Side-chain replacements in a minibinder against a pyridoxamine 5'-phosphate oxidase family protein

Target sequence: MTTTPMPVLEELSAAEALRLMAGVPVGRVVFTEGALPAIRPVHFVLDDGGIVFRIVGAQRLADGLHNTVVAFQTDEYQADRGDGWTVTATGHATRITDQDEIARLARQLPLPWSDRGHMFRIEPELVTGRRLTR

Starting sequence of the 90-residue binder: DEDDYTDVIRIAELGEGEYAVNGVLVDKETEDVYIINAYLEQKKGEKPVIDDVRLSKLNSPKISEEEAKEILKIAKKFMKKAFKKFKKNQ

The site on this oxidase family protein includes a helix bearing Ala15, Arg19 and Ala22, the following loop through Pro25, a strand and loop from Val45 to Gly49, and a helix and loop from Arg104 to Pro110. All structures and binding changes here are computed, not measured. Each mutant is made from, and compared with, the baseline, the best design so far.

1. Problem: Binder Arg10, in the first strand, rests against target Gly23, Val24 and Pro25. What does Arg10 to Val do? Solution: The mutant ranks lower. Valine only grazes target Ala22, and is probably too short to cover the loop.

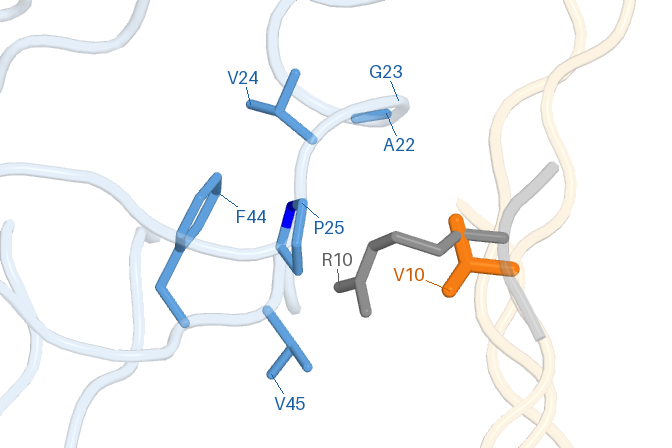
Arg10 to Val near target Ala22 to Pro25, with the old side chain gray, the new one orange and target residues blue. Each close-up shows one of several predicted models, with close polar atoms joined by dashes; the text follows the consensus of the predictions, so the two can differ.

2. Problem: What if the same loop contact changes charge, with binder Arg10 to Asp? Solution: Predicted binding is much weaker, and the binder has no reliable placement. Like valine, aspartate may lack the reach, and its charge may suit this nonpolar loop poorly.

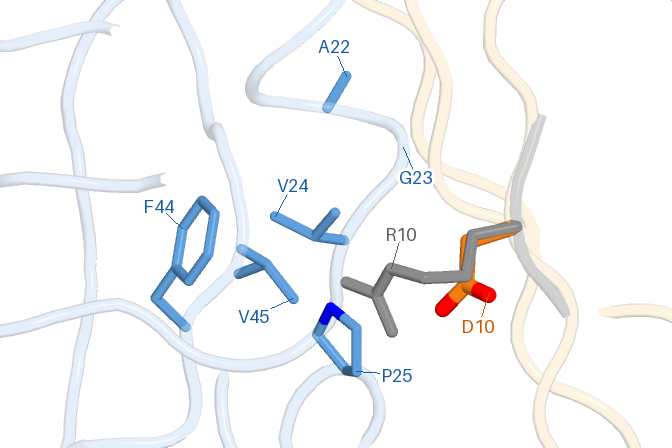
Arg10 to Asp beside target Gly23, Val24 and Pro25.

3. Problem: Binder Asn22, in the second strand, hydrogen-bonds to target Gln108. How does Asn22 to Ala fare? Solution: It is computed to be highly unfavorable, leaving the docking uncertain. A methyl group cannot make that bond, which likely helps position the binder.

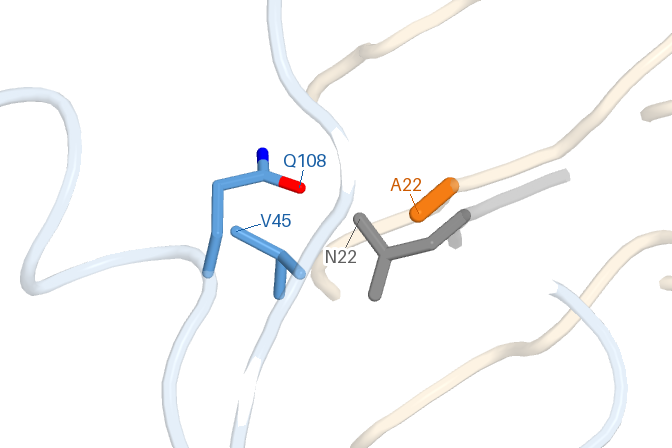
Asn22 to Ala with target Val45 and Gln108.

4. Problem: Binder Asp7, in the first strand, has no lasting target contact. What follows from Asp7 to Ser? Solution: The ranking hardly moves. Serine just brushes target Arg19, suggesting a peripheral position, and the baseline stays.

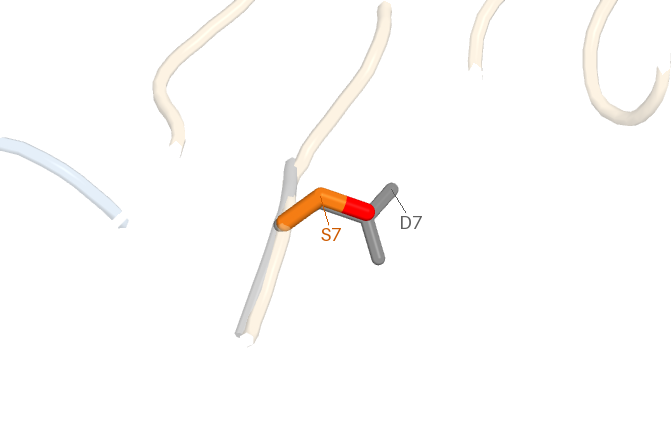
Asp7 to Ser, with no target residue near enough to draw.

5. Problem: Binder Asp7 is unengaged, while third-strand Tyr39 leans on target Arg107. What about Asp7 to Glu with Tyr39 to Arg? Solution: Predicted binding is about the same. Glu7 grazes target Arg19 and Arg39 finds no steady partner, so the ring seems dispensable, unless the replacements offset each other.

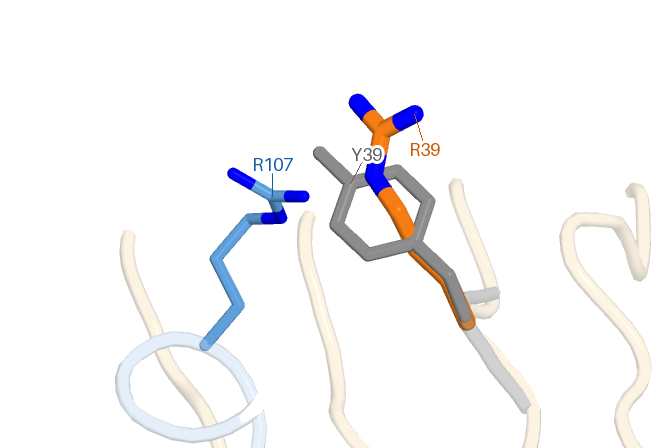
Tyr39 to Arg near target Arg107.

6. Problem: What happens when binder Tyr39 to Ser alone removes the ring beside target Arg107? Solution: The mutant ranks level with the baseline. Serine only skims target Arg107 and Gln108, so the ring probably contributes little.

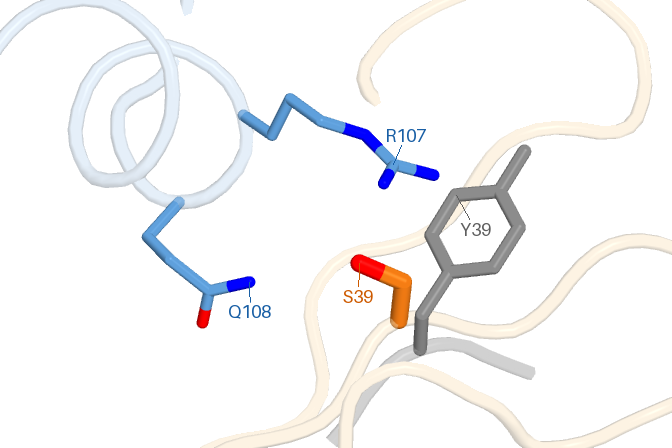
Tyr39 to Ser with target Arg107 and Gln108.

7. Problem: Binder Val8, in the first strand, contacts target Arg19 and Ala22. Binder Arg54, in the fifth, lies against target Arg104 despite their like charges. How does Val8 to Ile with Arg54 to Asn fare? Solution: The mutant is expected to be a far weaker binder, with no dependable docking. Crowding at position 8 or lost reach at 54 could be responsible.

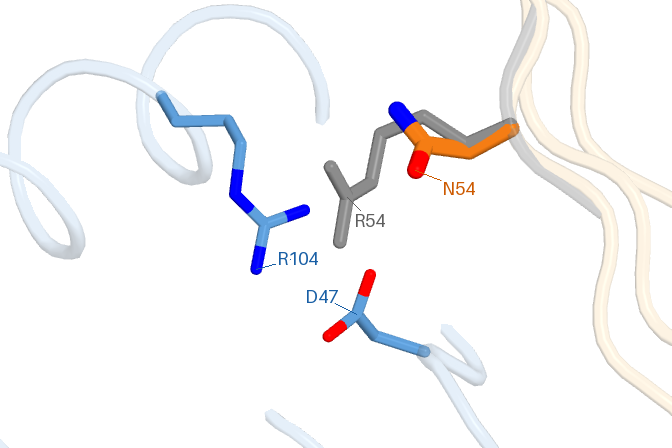
Arg54 to Asn near target Asp47 and Arg104.

8. Problem: What does binder Val8 to Thr do at the contact with target Arg19 and Ala22? Solution: The modelled interaction gets much stronger, and this becomes the baseline. Threonine keeps both contacts and hydrogen-bonds to the backbone and side chain of Arg19, which binder Thr6 now also touches. The likely advantage is a hydroxyl added without extra bulk.

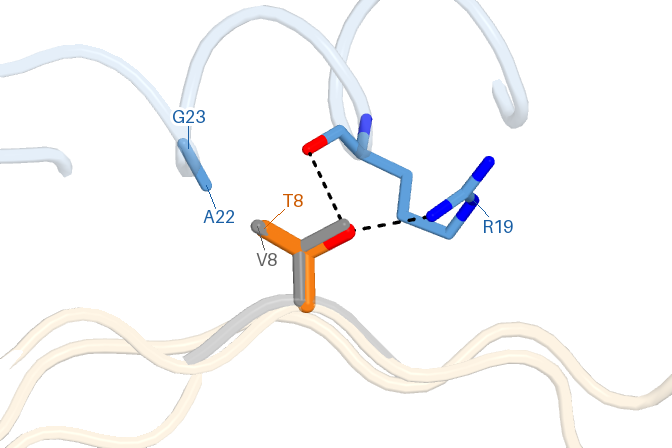
Val8 to Thr with target Arg19, Ala22 and Gly23.

9. Problem: In this baseline, binder Arg54 forms a salt bridge with target Asp47 while lying against Arg104. What does Arg54 to Gln do? Solution: The mutant ranks far lower. Glutamine hydrogen-bonds to Arg104 but gives up the salt bridge, which apparently matters more than relieving the repulsion.

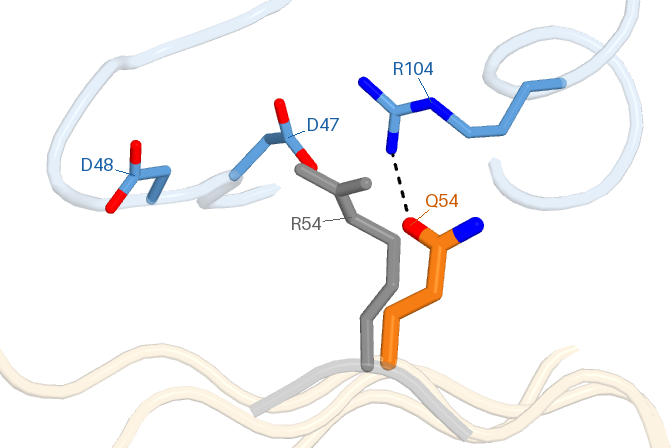
Arg54 to Gln among target Asp47, Asp48 and Arg104.

10. Problem: Binder Thr8 hydrogen-bonds to target Arg19 and touches Ala22. What comes of Thr8 to Trp? Solution: The replacement is computed to be strongly unfavorable, and no clear binding arrangement emerges. Tryptophan lacks the hydroxyl and is probably too large to fit against the helix.

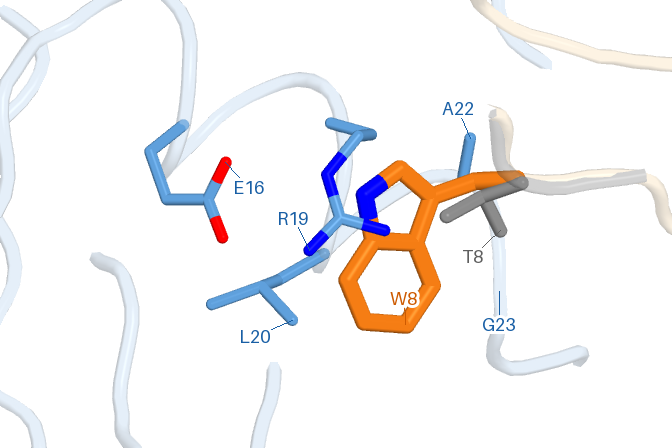
Thr8 to Trp beside target Glu16, Arg19, Leu20, Ala22 and Gly23.

11. Problem: Binder Glu31, in the third strand, grazes target Ser13 and Ala15, and binder Arg54 pairs with target Asp47. What about Glu31 to Met with Arg54 to Ile? Solution: Predicted binding weakens sharply and the placement becomes unreliable. Losing the salt bridge would fit the glutamine result, though Met31 may share responsibility.

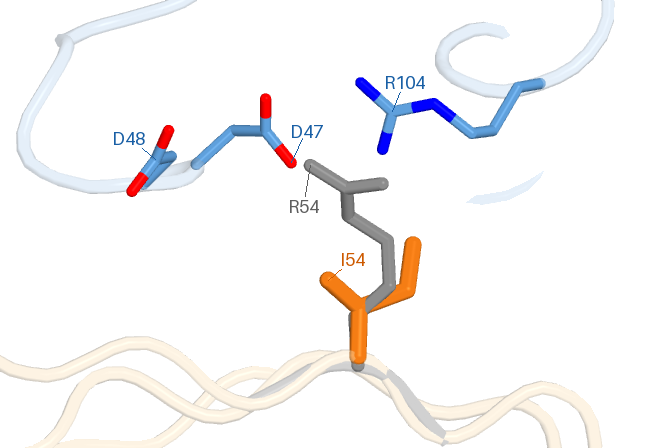
Arg54 to Ile near target Asp47, Asp48 and Arg104.

12. Problem: Binder Val24, in the second strand, sits against target Arg19 and Ala22. How does Val24 to Leu fare? Solution: It ranks far lower, with no trustworthy docking. The space may be too tight for leucine, which also favors strands less than valine does.

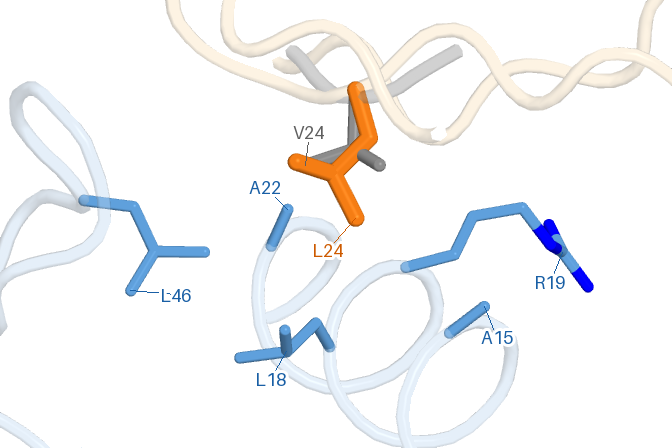
Val24 to Leu facing target Ala15, Leu18, Arg19, Ala22 and Leu46.

13. Problem: Binder Leu14, in the first strand, touches target Arg107. What does Leu14 to Met do? Solution: The mutant is predicted to bind more tightly and becomes the baseline. Methionine settles against target Leu109 and Pro110, a nonpolar patch that its longer, flexible chain may reach more easily.

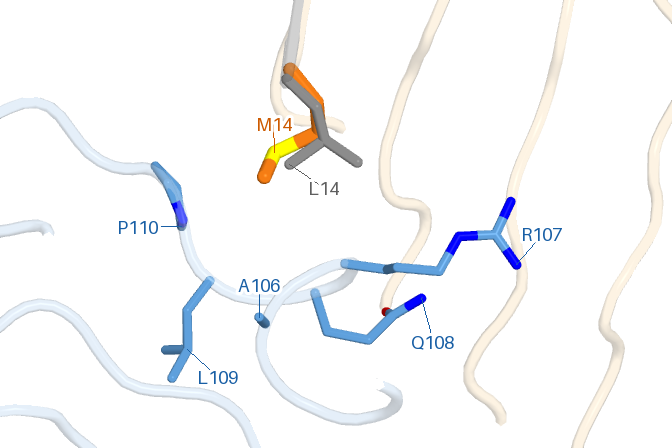
Leu14 to Met beside target Ala106 to Pro110.

14. Problem: Binder Asn22 hydrogen-bonds to target Gln108, and third-strand Asn37 to the backbone of target Leu46. What follows from Asn22 to Trp with Asn37 to Lys? Solution: The modelled interaction gets much weaker, and the binder's position is unresolved. Larger side chains could disrupt both bonds, but their separate effects are unknown.

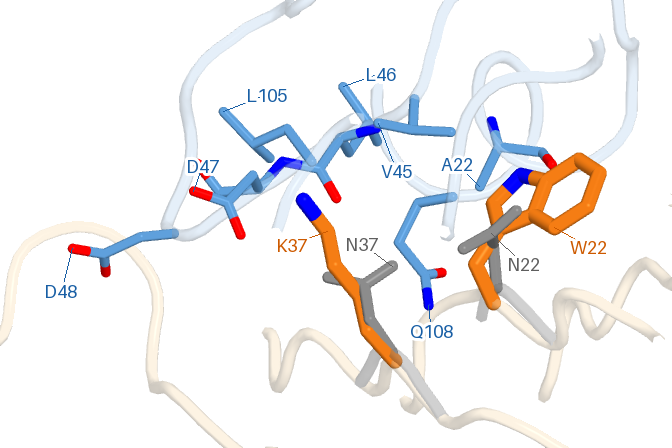
Asn22 to Trp and Asn37 to Lys near target Val45 to Asp48 and Gln108.

15. Problem: Binder Asp7 now lightly touches target Arg19. What does Asp7 to Ser do in this setting? Solution: Predicted binding is essentially unchanged. Serine makes the same glancing contact, so the charge seems unimportant here.

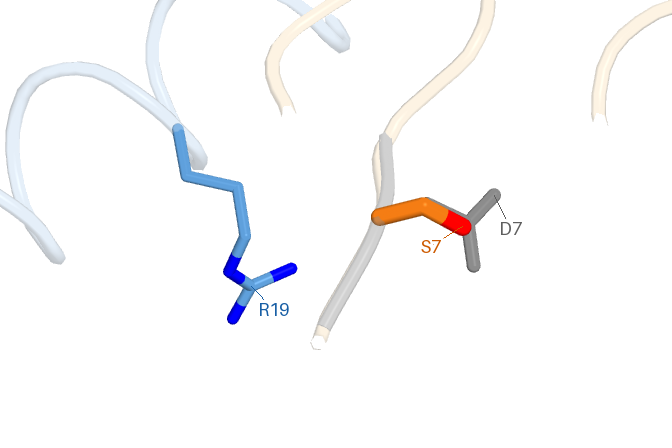
Asp7 to Ser near target Arg19.

16. Problem: Binder Thr6, in the first strand, contacts target Arg19, and third-strand Ile35 contacts target Leu46. How does Thr6 to Asp with Ile35 to Phe fare? Solution: The pair is computed to be favorable, and both enter the baseline. Asp6 stays against Arg19, while Phe35 covers Leu46 and extends to target Asp48 and Gly49. Broader packing or the acid near arginine could help, but neither is tested alone.

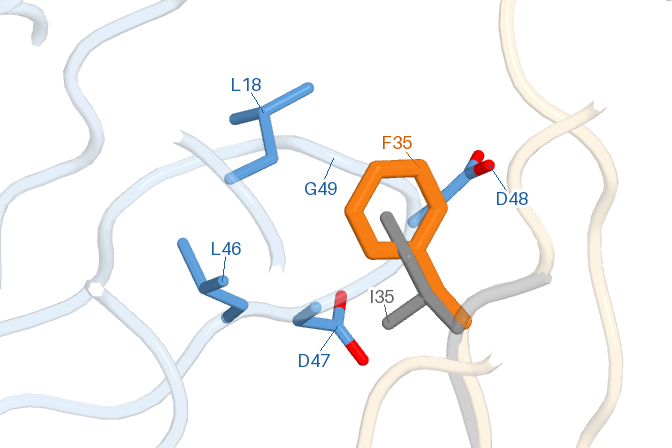
Ile35 to Phe with target Leu18 and Leu46 to Gly49.

17. Problem: Binder Tyr39 still leans on target Arg107. What does Tyr39 to Asn do? Solution: The ranking is about the same, so tyrosine stays. Asn39 has no steady contact. Elsewhere, binder Glu18 gains a salt bridge to Arg107, while binder Met14 leaves target Leu109 and Pro110. These shifts may cancel out.

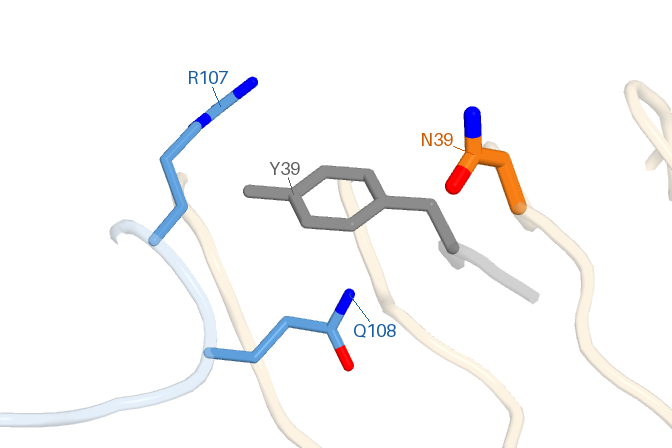
Tyr39 to Asn beside target Arg107 and Gln108.

18. Problem: Binder Phe35 covers target Leu46, Asp48 and Gly49, and binder Asn37 bonds to the Leu46 backbone. What about Phe35 to Gln with Asn37 to Asp? Solution: The mutant is expected to be a much weaker binder. Gln35 hydrogen-bonds to the backbone of those same residues, but Asp37 loses its bond and sits near negatively charged target Asp47. Repulsion, the missing bond or loss of the ring could each outweigh the new bonds.

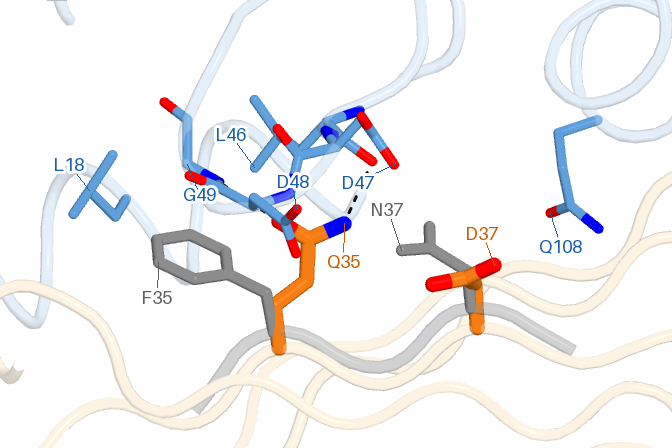
Phe35 to Gln and Asn37 to Asp near target Leu46 to Gly49.

The best design carries Thr6 to Asp, Val8 to Thr, Leu14 to Met and Ile35 to Phe. It ranks far higher than the start, with a confidently predicted interface.

Final sequence: DEDDYDDTIRIAEMGEGEYAVNGVLVDKETEDVYFINAYLEQKKGEKPVIDDVRLSKLNSPKISEEEAKEILKIAKKFMKKAFKKFKKNQ

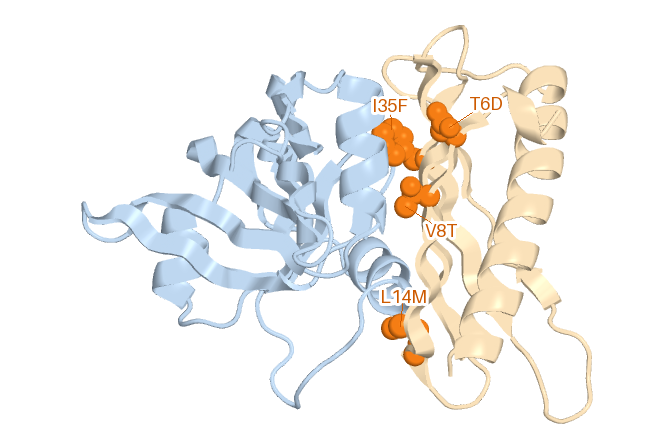
The final complex, with the target pale blue, the binder pale orange and side chains that differ from the start as orange spheres.

Against target Arg19 and Ala22, the predictions favor compact binder side chains: a hydrogen-bonding threonine at 8 and valine at 24. They favor the long Arg10 over the target's Gly23 to Pro25 loop, flexible Met14 near target Leu109 and Pro110, Asn22 bonded to target Gln108, and Arg54 paired with target Asp47. Binder Phe35, with Asp6, and Asn37 also look worth keeping, though the evidence comes only from paired replacements. Binder positions 7 and 39 tolerate the changes tried. The predictions argue against bulk at 8 or 24, short side chains at 10, removing the amide at 22 or the positive charge at 54, and possibly placing an acid beside target Asp47.